# Reshaping an antibody Fv against a cupin protein

The target is a cupin domain-containing protein from Alphaproteobacteria, possibly one domain of a larger chain.

Target sequence: MAKVIRVSDKSDIQEAPGLDAVAELGIEYGVLAEMPARGLSFAKGRVPSGGTVPMHAGPGDYALFVTAGSGFLTLYNAEGAETDRLRYAPGDLILFPPNSQHGWINDAETDFEWFGVDIAAG

Starting design: VH: QVQLVQSGAEVVKPGASVKVSCKASGYTITKYSIHWVRQAPGQGLEWIGSIFLRASFINYAQKFQGRATLTVDTSISTAYMELSRLRSDDTAVYYCTRSGFFDSNYFDVWGKGTTVTVSS VL: DIVMTQTPLSLSVTPGQPASISCKSSQSLLDFRGELLLSWYLQKPGQSPQSLIYKVSNRFSGVPDRFSGSGSGTDFTLKISRVEAEDVGVYYCGQSVQLPETFGSGTKVEIK

Predicted complex (target, then binder):
Amino acid sequence: MAKVIRVSDKSDIQEAPGLDAVAELGIEYGVLAEMPARGLSFAKGRVPSGGTVPMHAGPGDYALFVTAGSGFLTLYNAEGAETDRLRYAPGDLILFPPNSQHGWINDAETDFEWFGVDIAAG
Amino acid sequence: QVQLVQSGAEVVKPGASVKVSCKASGYTITKYSIHWVRQAPGQGLEWIGSIFLRASFINYAQKFQGRATLTVDTSISTAYMELSRLRSDDTAVYYCTRSGFFDSNYFDVWGKGTTVTVSS
Amino acid sequence: DIVMTQTPLSLSVTPGQPASISCKSSQSLLDFRGELLLSWYLQKPGQSPQSLIYKVSNRFSGVPDRFSGSGSGTDFTLKISRVEAEDVGVYYCGQSVQLPETFGSGTKVEIK
Repeated sequence: MAKVIRVSDKSDIQEAPGLDAVAELGIEYGVLAEMPARGLSFAKGRVPSGGTVPMHAGPGDYALFVTAGSGFLTLYNAEGAETDRLRYAPGDLILFPPNSQHGWINDAETDFEWFGVDIAAG
Repeated sequence: QVQLVQSGAEVVKPGASVKVSCKASGYTITKYSIHWVRQAPGQGLEWIGSIFLRASFINYAQKFQGRATLTVDTSISTAYMELSRLRSDDTAVYYCTRSGFFDSNYFDVWGKGTTVTVSS
Repeated sequence: DIVMTQTPLSLSVTPGQPASISCKSSQSLLDFRGELLLSWYLQKPGQSPQSLIYKVSNRFSGVPDRFSGSGSGTDFTLKISRVEAEDVGVYYCGQSVQLPETFGSGTKVEIK
């Protein structure tokens, strides 16, 4: 049976159960749904206003859709040196191949928020 | 009951690679991050990197970027750390440890360590 | 990287006497939610590290109450109110607020 999951309901920020703090990255992250047999995970994430997220990567493909906020995506080479800064805005879709080193700079006065789909490697 | 069981000691030559395993039991491996920390003989602790599949992140200390590879095989609840292009100063005991999130962002369970000796 | 400076590098303590270990960080250990992410570990001879204290002052389950942590900002202290023979080993502080995670150089505690 079909399900409706509210991703960007601001009224539910206190009721966003399952958001974990990834303290070393400065990210709040919560899994919304999973399709384990397909290797899919659906999640929401947030970086508070003024937050900076250091270089990190995931092992699978990740599709990220910006739901709120503007700022910079920082990109890195294999040696960990920053190579680019790309501006993001609500409505942008950002695709990360496996092991794509990246970070974030939320230089806005509002939160950066996204919806993401993690596609397991293999 | 929560345990991290590491693979046995390794002796390897300079330039080779080593892959250390860390088998988790007593909990669901995808609910925590796994961190790797090493200790050279007579030295302190040095963080290598971390992996948390559920939040899609892998992190490495800069000195290990490009040499270390962290993976998890969820079907056998086992994390791996592979270190390539080994040098004599990579001789150390390698520990896996787990960390939670939010109110448990700290290492709570440690493996017993895997001694890696890089010797010609 | 956040540099963690421990003092002293070694302590020789008469059994039953107190011990105090200092840890200074090169920058604040507050995370984005306002929590101080400073931990203390003990490595007994021949063993892996074991966790003693998290978030400055909270003891892990099974850690005796003679161990206490305190501090704020960049200055942190581990105190052992009465050192026992089983407390011998190397004590490390470590931070989990910023990548890479970093540790102090260690403080060796011995019984004299």

Structures and effects on binding all come from computer prediction, and none is measured. Binder residues are labelled heavy or light, and numbering runs sequentially along each chain.

The starting Fv sits over the target stretch from A21 to V31 and the loop from M55 to P59. In CDR-H2, heavy F57 rests against target V22, L25 and H56, heavy I58 forms a backbone hydrogen bond with target A57, and heavy S56 hydrogen-bonds to target D118. Heavy F101, in CDR-H3, also meets target V22, while the light chain covers target A21, A23, E24, G26 and E28.

Each step is built on, and compared with, the best design so far, called the template.

## Step 1: light F32K/L99F

Light F32 lies across target A21, A23, G26, E28 and P48, and light L99 touches target E24. What happens with lysine at the first position and phenylalanine at the second?

Prediction: Computed binding goes down, and the starting design remains the template. The variant has no reliable pose, so its contacts cannot be read. Lysine may be a poor substitute for a flat ring on this largely nonpolar patch.

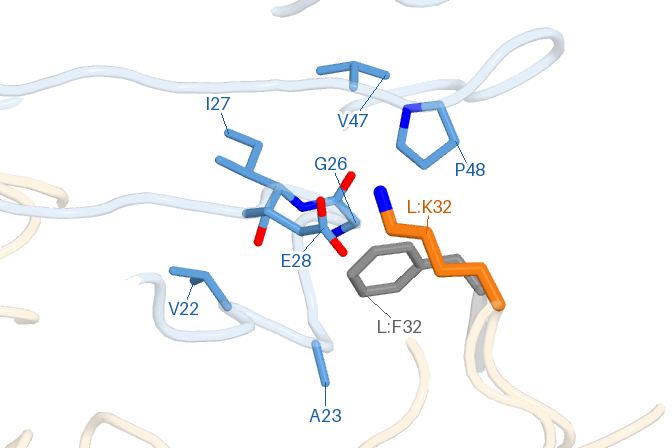
Light F32K, laid onto the earlier pose near target A23, G26, E28 and P48, with the old side chain gray, the new one orange and target residues blue. In every panel, a dashed line is a polar contact in that particular model; the discussion ignores those that don't recur across predictions.

## Step 2: light L99F

How does the same replacement of the CDR-L3 leucine beside target E24 fare alone?

Prediction: The change is predicted to be advantageous and enters the template. Light F99 keeps target E24 and also reaches L25, probably burying more nonpolar surface. Heavy R54 switches its salt bridge from target E34 to D20. The result points to light F32K as the liability in step 1.

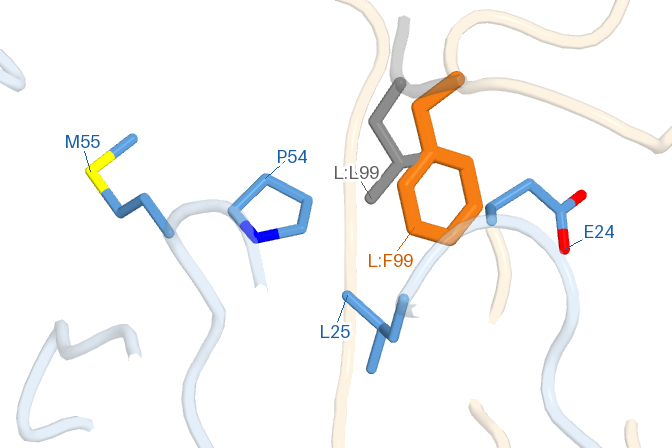
Light L99F beside target E24, L25, P54 and M55.

## Step 3: heavy F102S

In the template, heavy F102 of CDR-H3 leans on target P17 and G18. What does a small, polar serine do here?

Prediction: Predicted affinity rises, and the change is kept. Heavy S102 hydrogen-bonds to the backbone of target A21, including a bond between the two main chains, and heavy F101 gains contact with target D20. Removing the ring may let the loop settle along the target strand, outweighing the hydrogen bonds that heavy S104 loses to target D20.

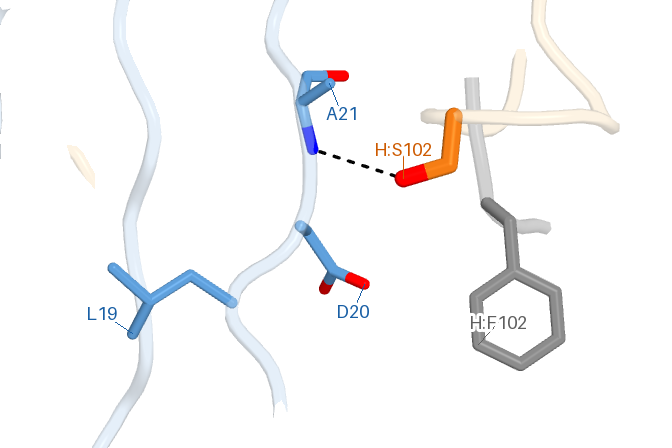
Heavy F102S near target L19, D20 and A21, with the old binder laid onto the new pose.

## Step 4: heavy L53V/R54G

At this stage heavy L53 has no consistent target contact, while heavy R54 rests on target V31. What follows from shortening both?

Prediction: Predicted binding is weaker, so the template stands. Heavy V53 still finds no steady partner, and heavy G54 trades target V31 for a backbone hydrogen bond to S41. Lost side-chain contact and a more flexible loop are plausible costs, though the changes are not tested separately.

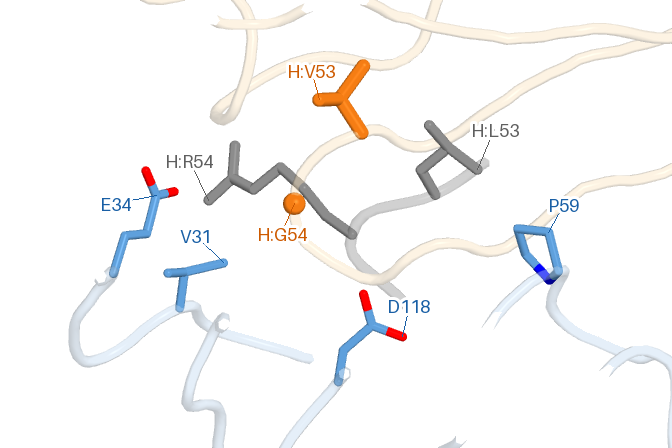
Heavy L53V/R54G with target V31, E34, P59 and D118.

## Step 5: heavy A55H

Heavy A55 in CDR-H2 sits against target Y29. How does the larger histidine fare?

Prediction: The change is predicted to be damaging and is dropped. Heavy H55 touches target D20, V22 and Y29 and hydrogen-bonds to D20, but heavy F101 loses target D20 and light E101 loses target E24. The ring may make its contacts by disturbing the fit of other loops.

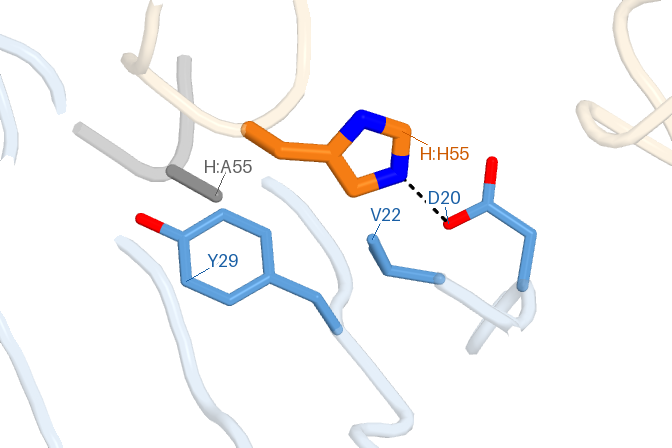
Heavy A55H among target D20, V22 and Y29.

## Step 6: heavy R54M/N59T

Heavy R54 contacts target V31, and heavy N59 only grazes target L25, M55 and H56. What do methionine and threonine bring?

Prediction: Computed binding goes up, and both changes join the template. Heavy M54 lies against target L19 and V31, heavy T59 just brushes target M55, and heavy S56 gains a hydrogen bond to target Y29. A long, uncharged side chain may suit this hydrophobic spot better than arginine or glycine, but the credit belongs to the pair.

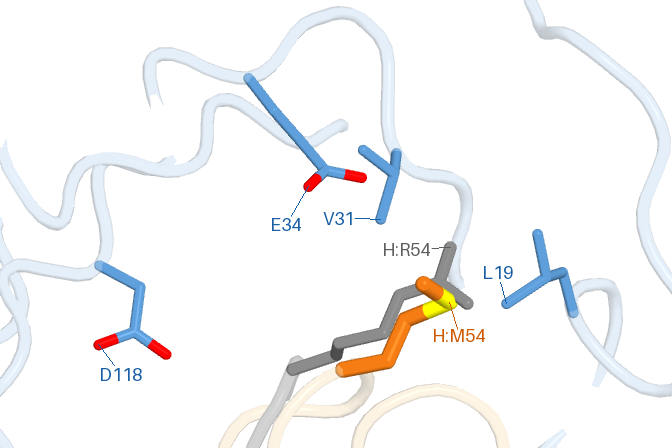
Heavy R54M with target L19, V31, E34 and D118.

## Step 7: heavy A55H

In the current template, heavy A55 makes only glancing contact with target V22 and Y29. What does histidine do in this setting?

Prediction: Predicted affinity falls, and alanine stays. Heavy H55 meets both residues more fully, yet heavy S56 loses its hydrogen bond to target Y29, heavy F101 leaves target V22, and heavy S102 loses its main-chain pairing with target A21. As in step 5, bulk here seems to cost the neighbors their contacts.

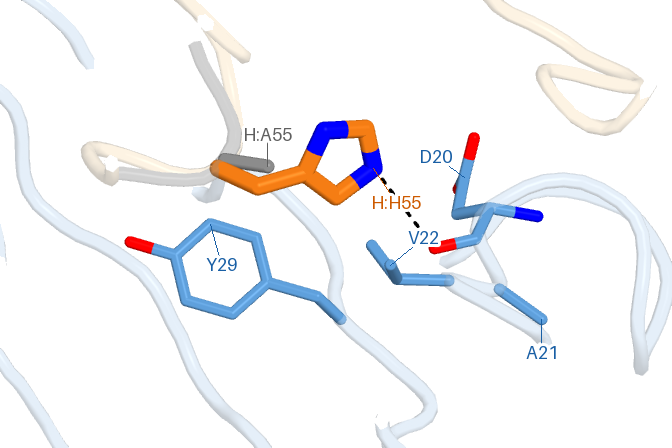
Heavy A55H beside target D20, A21, V22 and Y29.

## Step 8: heavy F57Y and light D31Y

Heavy F57 covers target V22 and L25, and light D31 touches target A23. What is the effect of tyrosine at both positions?

Prediction: Predicted binding is stronger, and the pair is carried forward. Each tyrosine keeps its predecessor's partners. Heavy S102 adds a hydrogen bond to the backbone of target A23, while light R33 bonds to the backbone of target L19 and comes against E28. Removing a negative charge near this acidic surface may help, although neither change is isolated.

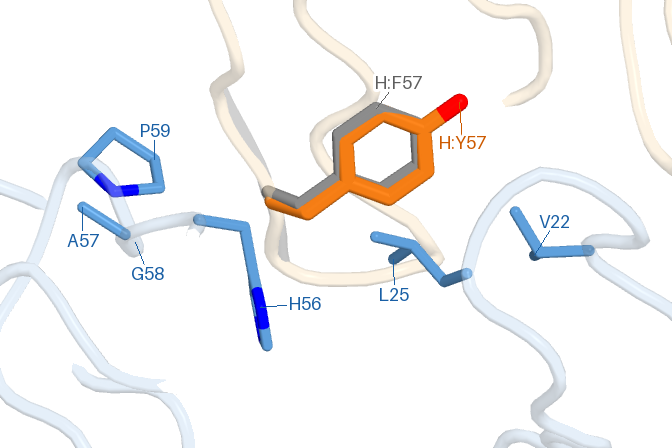
Heavy F57Y near target V22, L25 and the H56 to P59 loop.

## Step 9: heavy S56P/Y106G

Heavy S56 hydrogen-bonds to target Y29 and D118 and touches Y62, whereas heavy Y106 has no lasting target contact. How do proline and glycine fare?

Prediction: Computed binding drops sharply, and neither change is kept. Heavy P56 retains target Y62 but, with no hydroxyl or backbone NH, makes neither hydrogen bond. Heavy S102 also loses bonds to target A21 and A23, perhaps because glycine at heavy 106 loosens CDR-H3.

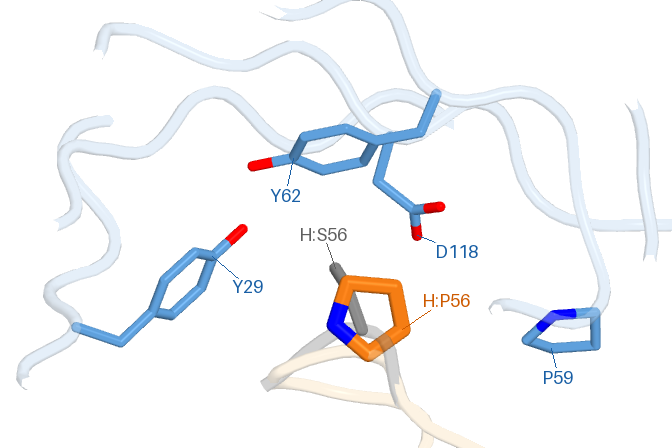
Heavy S56P with target Y29, P59, Y62 and D118.

## Step 10: heavy F101L

Heavy F101 spans target D20, A21 and V22. What happens with leucine, which is hydrophobic but not aromatic?

Prediction: Predicted affinity falls, so phenylalanine remains. Heavy L101 keeps target D20 and V22 but misses A21, and heavy S102 loses its bond to target A23. The size and shape of the phenyl ring probably help seat the loop.

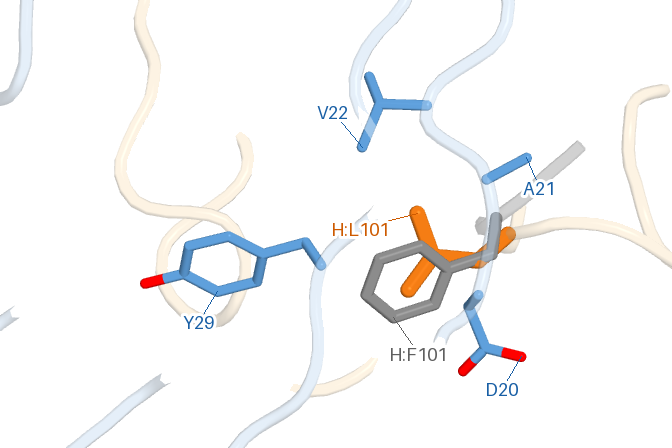
Heavy F101L beside target D20, A21, V22 and Y29.

## Step 11: heavy Y57F and light R33D

Heavy Y57 rests on target V22 and L25. Light R33 touches target A21, bonds to the backbone of L19 and forms a salt bridge with E28. What follows from removing the hydroxyl of one and reversing the charge of the other?

Prediction: The pair is predicted to be severely damaging and is discarded. The pose shifts, and light D33 has no steady contact, while heavy F57 still meets target V22 and L25 and adds A21. Since earlier templates accommodate that phenylalanine, the likelier cause is aspartate, which breaks the salt bridge and may be repelled by target E28.

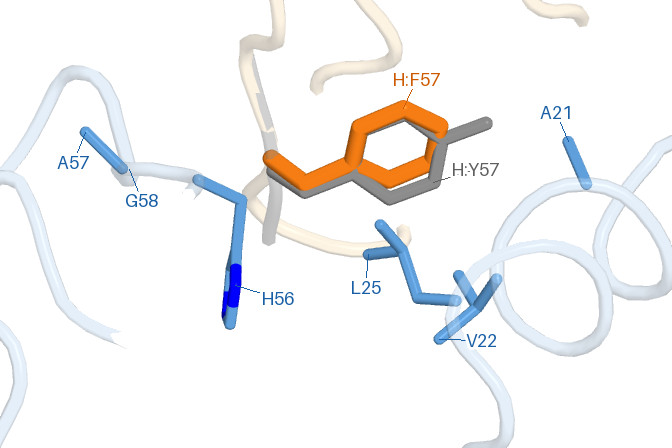
Heavy Y57F with target A21, V22, L25, H56, A57 and G58.

## Step 12: heavy A55E and light F99Y

Heavy A55 skims target V22 and Y29, and light F99 lies against target E24 and L25. What do an added carboxylate and an added hydroxyl do?

Prediction: Predicted binding is much weaker, and the template is unchanged. No dependable pose emerges, so contacts cannot explain the loss. Glutamate could crowd the site and repel nearby target D20, but the tyrosine may also contribute.

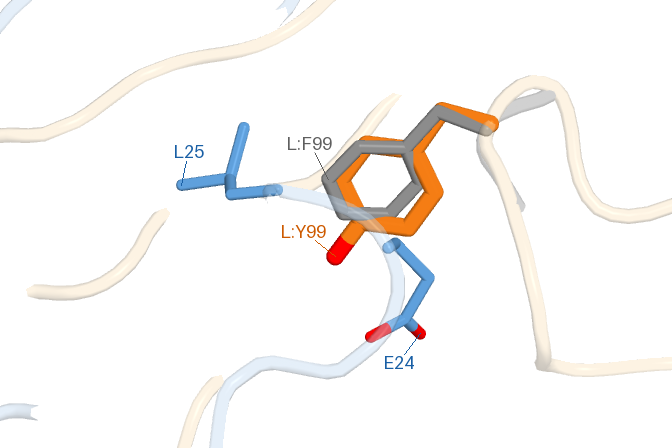
Light F99Y beside target E24 and L25, with the variant laid onto the earlier pose.

## Step 13: heavy Y57N/Y106R

Heavy Y57 covers target V22 and L25, while heavy Y106 makes no regular contact with the target. What if they become asparagine and arginine?

Prediction: Predicted affinity falls steeply, and both tyrosines stay. The pose is too uncertain to interpret. Asparagine would probably cover the hydrophobic pair poorly, and heavy Y106, also replaced in step 9, may support the binder's own structure.

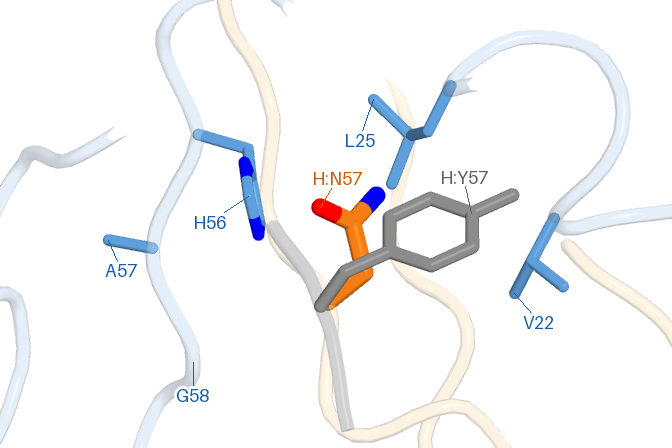
Heavy Y57N near target V22, L25, H56, A57 and G58.

## Step 14: heavy F101Y/D103K

Heavy F101 contacts target D20, A21 and V22, and heavy D103 sits close to the like-charged target D20. How do tyrosine and lysine fare?

Prediction: Computed binding goes far down, and the pair is not adopted. Heavy Y101 keeps only target D20, heavy K103 forms no stable contact, and heavy S102 loses its hydrogen bonds to target A21. Either change could have unseated the loop, and the charge reversal yields no salt bridge.

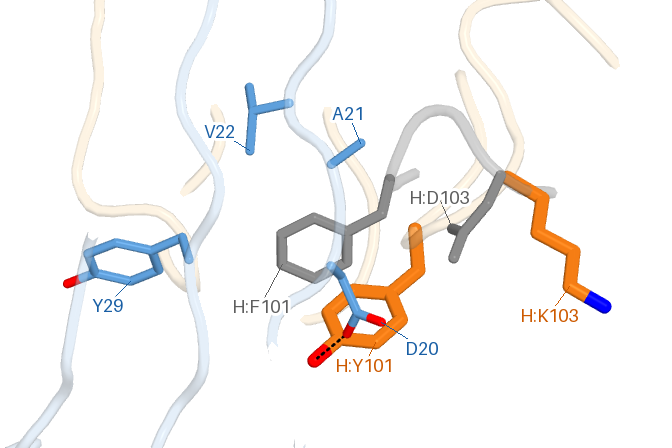
Heavy F101Y/D103K with target D20, A21, V22 and Y29.

## The final design

The best design is the template from step 8, carrying heavy R54M/F57Y/N59T/F102S and light D31Y/L99F. Its predicted binding is far stronger than that of the start, and its interface is modelled with confidence.

Final design: VH: QVQLVQSGAEVVKPGASVKVSCKASGYTITKYSIHWVRQAPGQGLEWIGSIFLMASYITYAQKFQGRATLTVDTSISTAYMELSRLRSDDTAVYYCTRSGFSDSNYFDVWGKGTTVTVSS VL: DIVMTQTPLSLSVTPGQPASISCKSSQSLLYFRGELLLSWYLQKPGQSPQSLIYKVSNRFSGVPDRFSGSGSGTDFTLKISRVEAEDVGVYYCGQSVQFPETFGSGTKVEIK

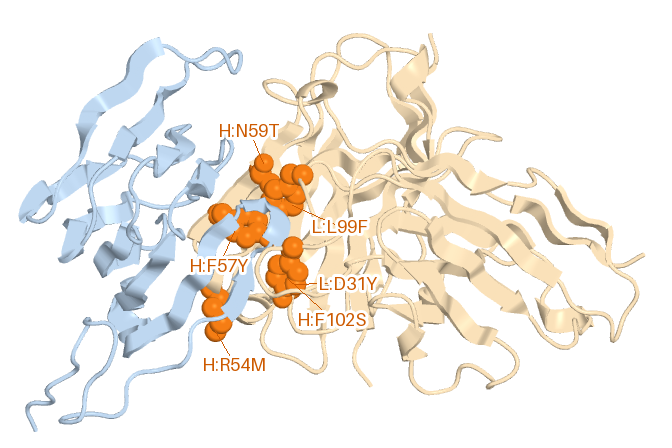
The whole final complex, with the target pale blue, the binder pale orange and side chains that differ from the start as orange spheres.

## What this target wants from a binder

The predictions favor aromatic cover over the target stretch from D20 to E28: phenylalanine at heavy 101, light 32 and light 99, and tyrosine or phenylalanine at heavy 57. Of these, heavy 101 and light 99 are supported by single changes.

They also favor well-placed polar partners: a small serine at heavy 102 along the backbone of target A21 and A23, serine at heavy 56 for target Y29 and D118, and arginine at light 33 for target E28. Heavy I58 pairs with the backbone of target A57 at both start and finish. Heavy M54, heavy T59 and light Y31 are favored only as parts of paired changes.

The predictions argue against bulk at heavy 55 and, less directly, against lysine at light 32, an acid at light 33, proline at heavy 56, asparagine at heavy 57 and replacing heavy Y106. Above all, they disfavor changes that pull CDR-H3 away from target A21 to A23, even when the new side chain gains contacts of its own.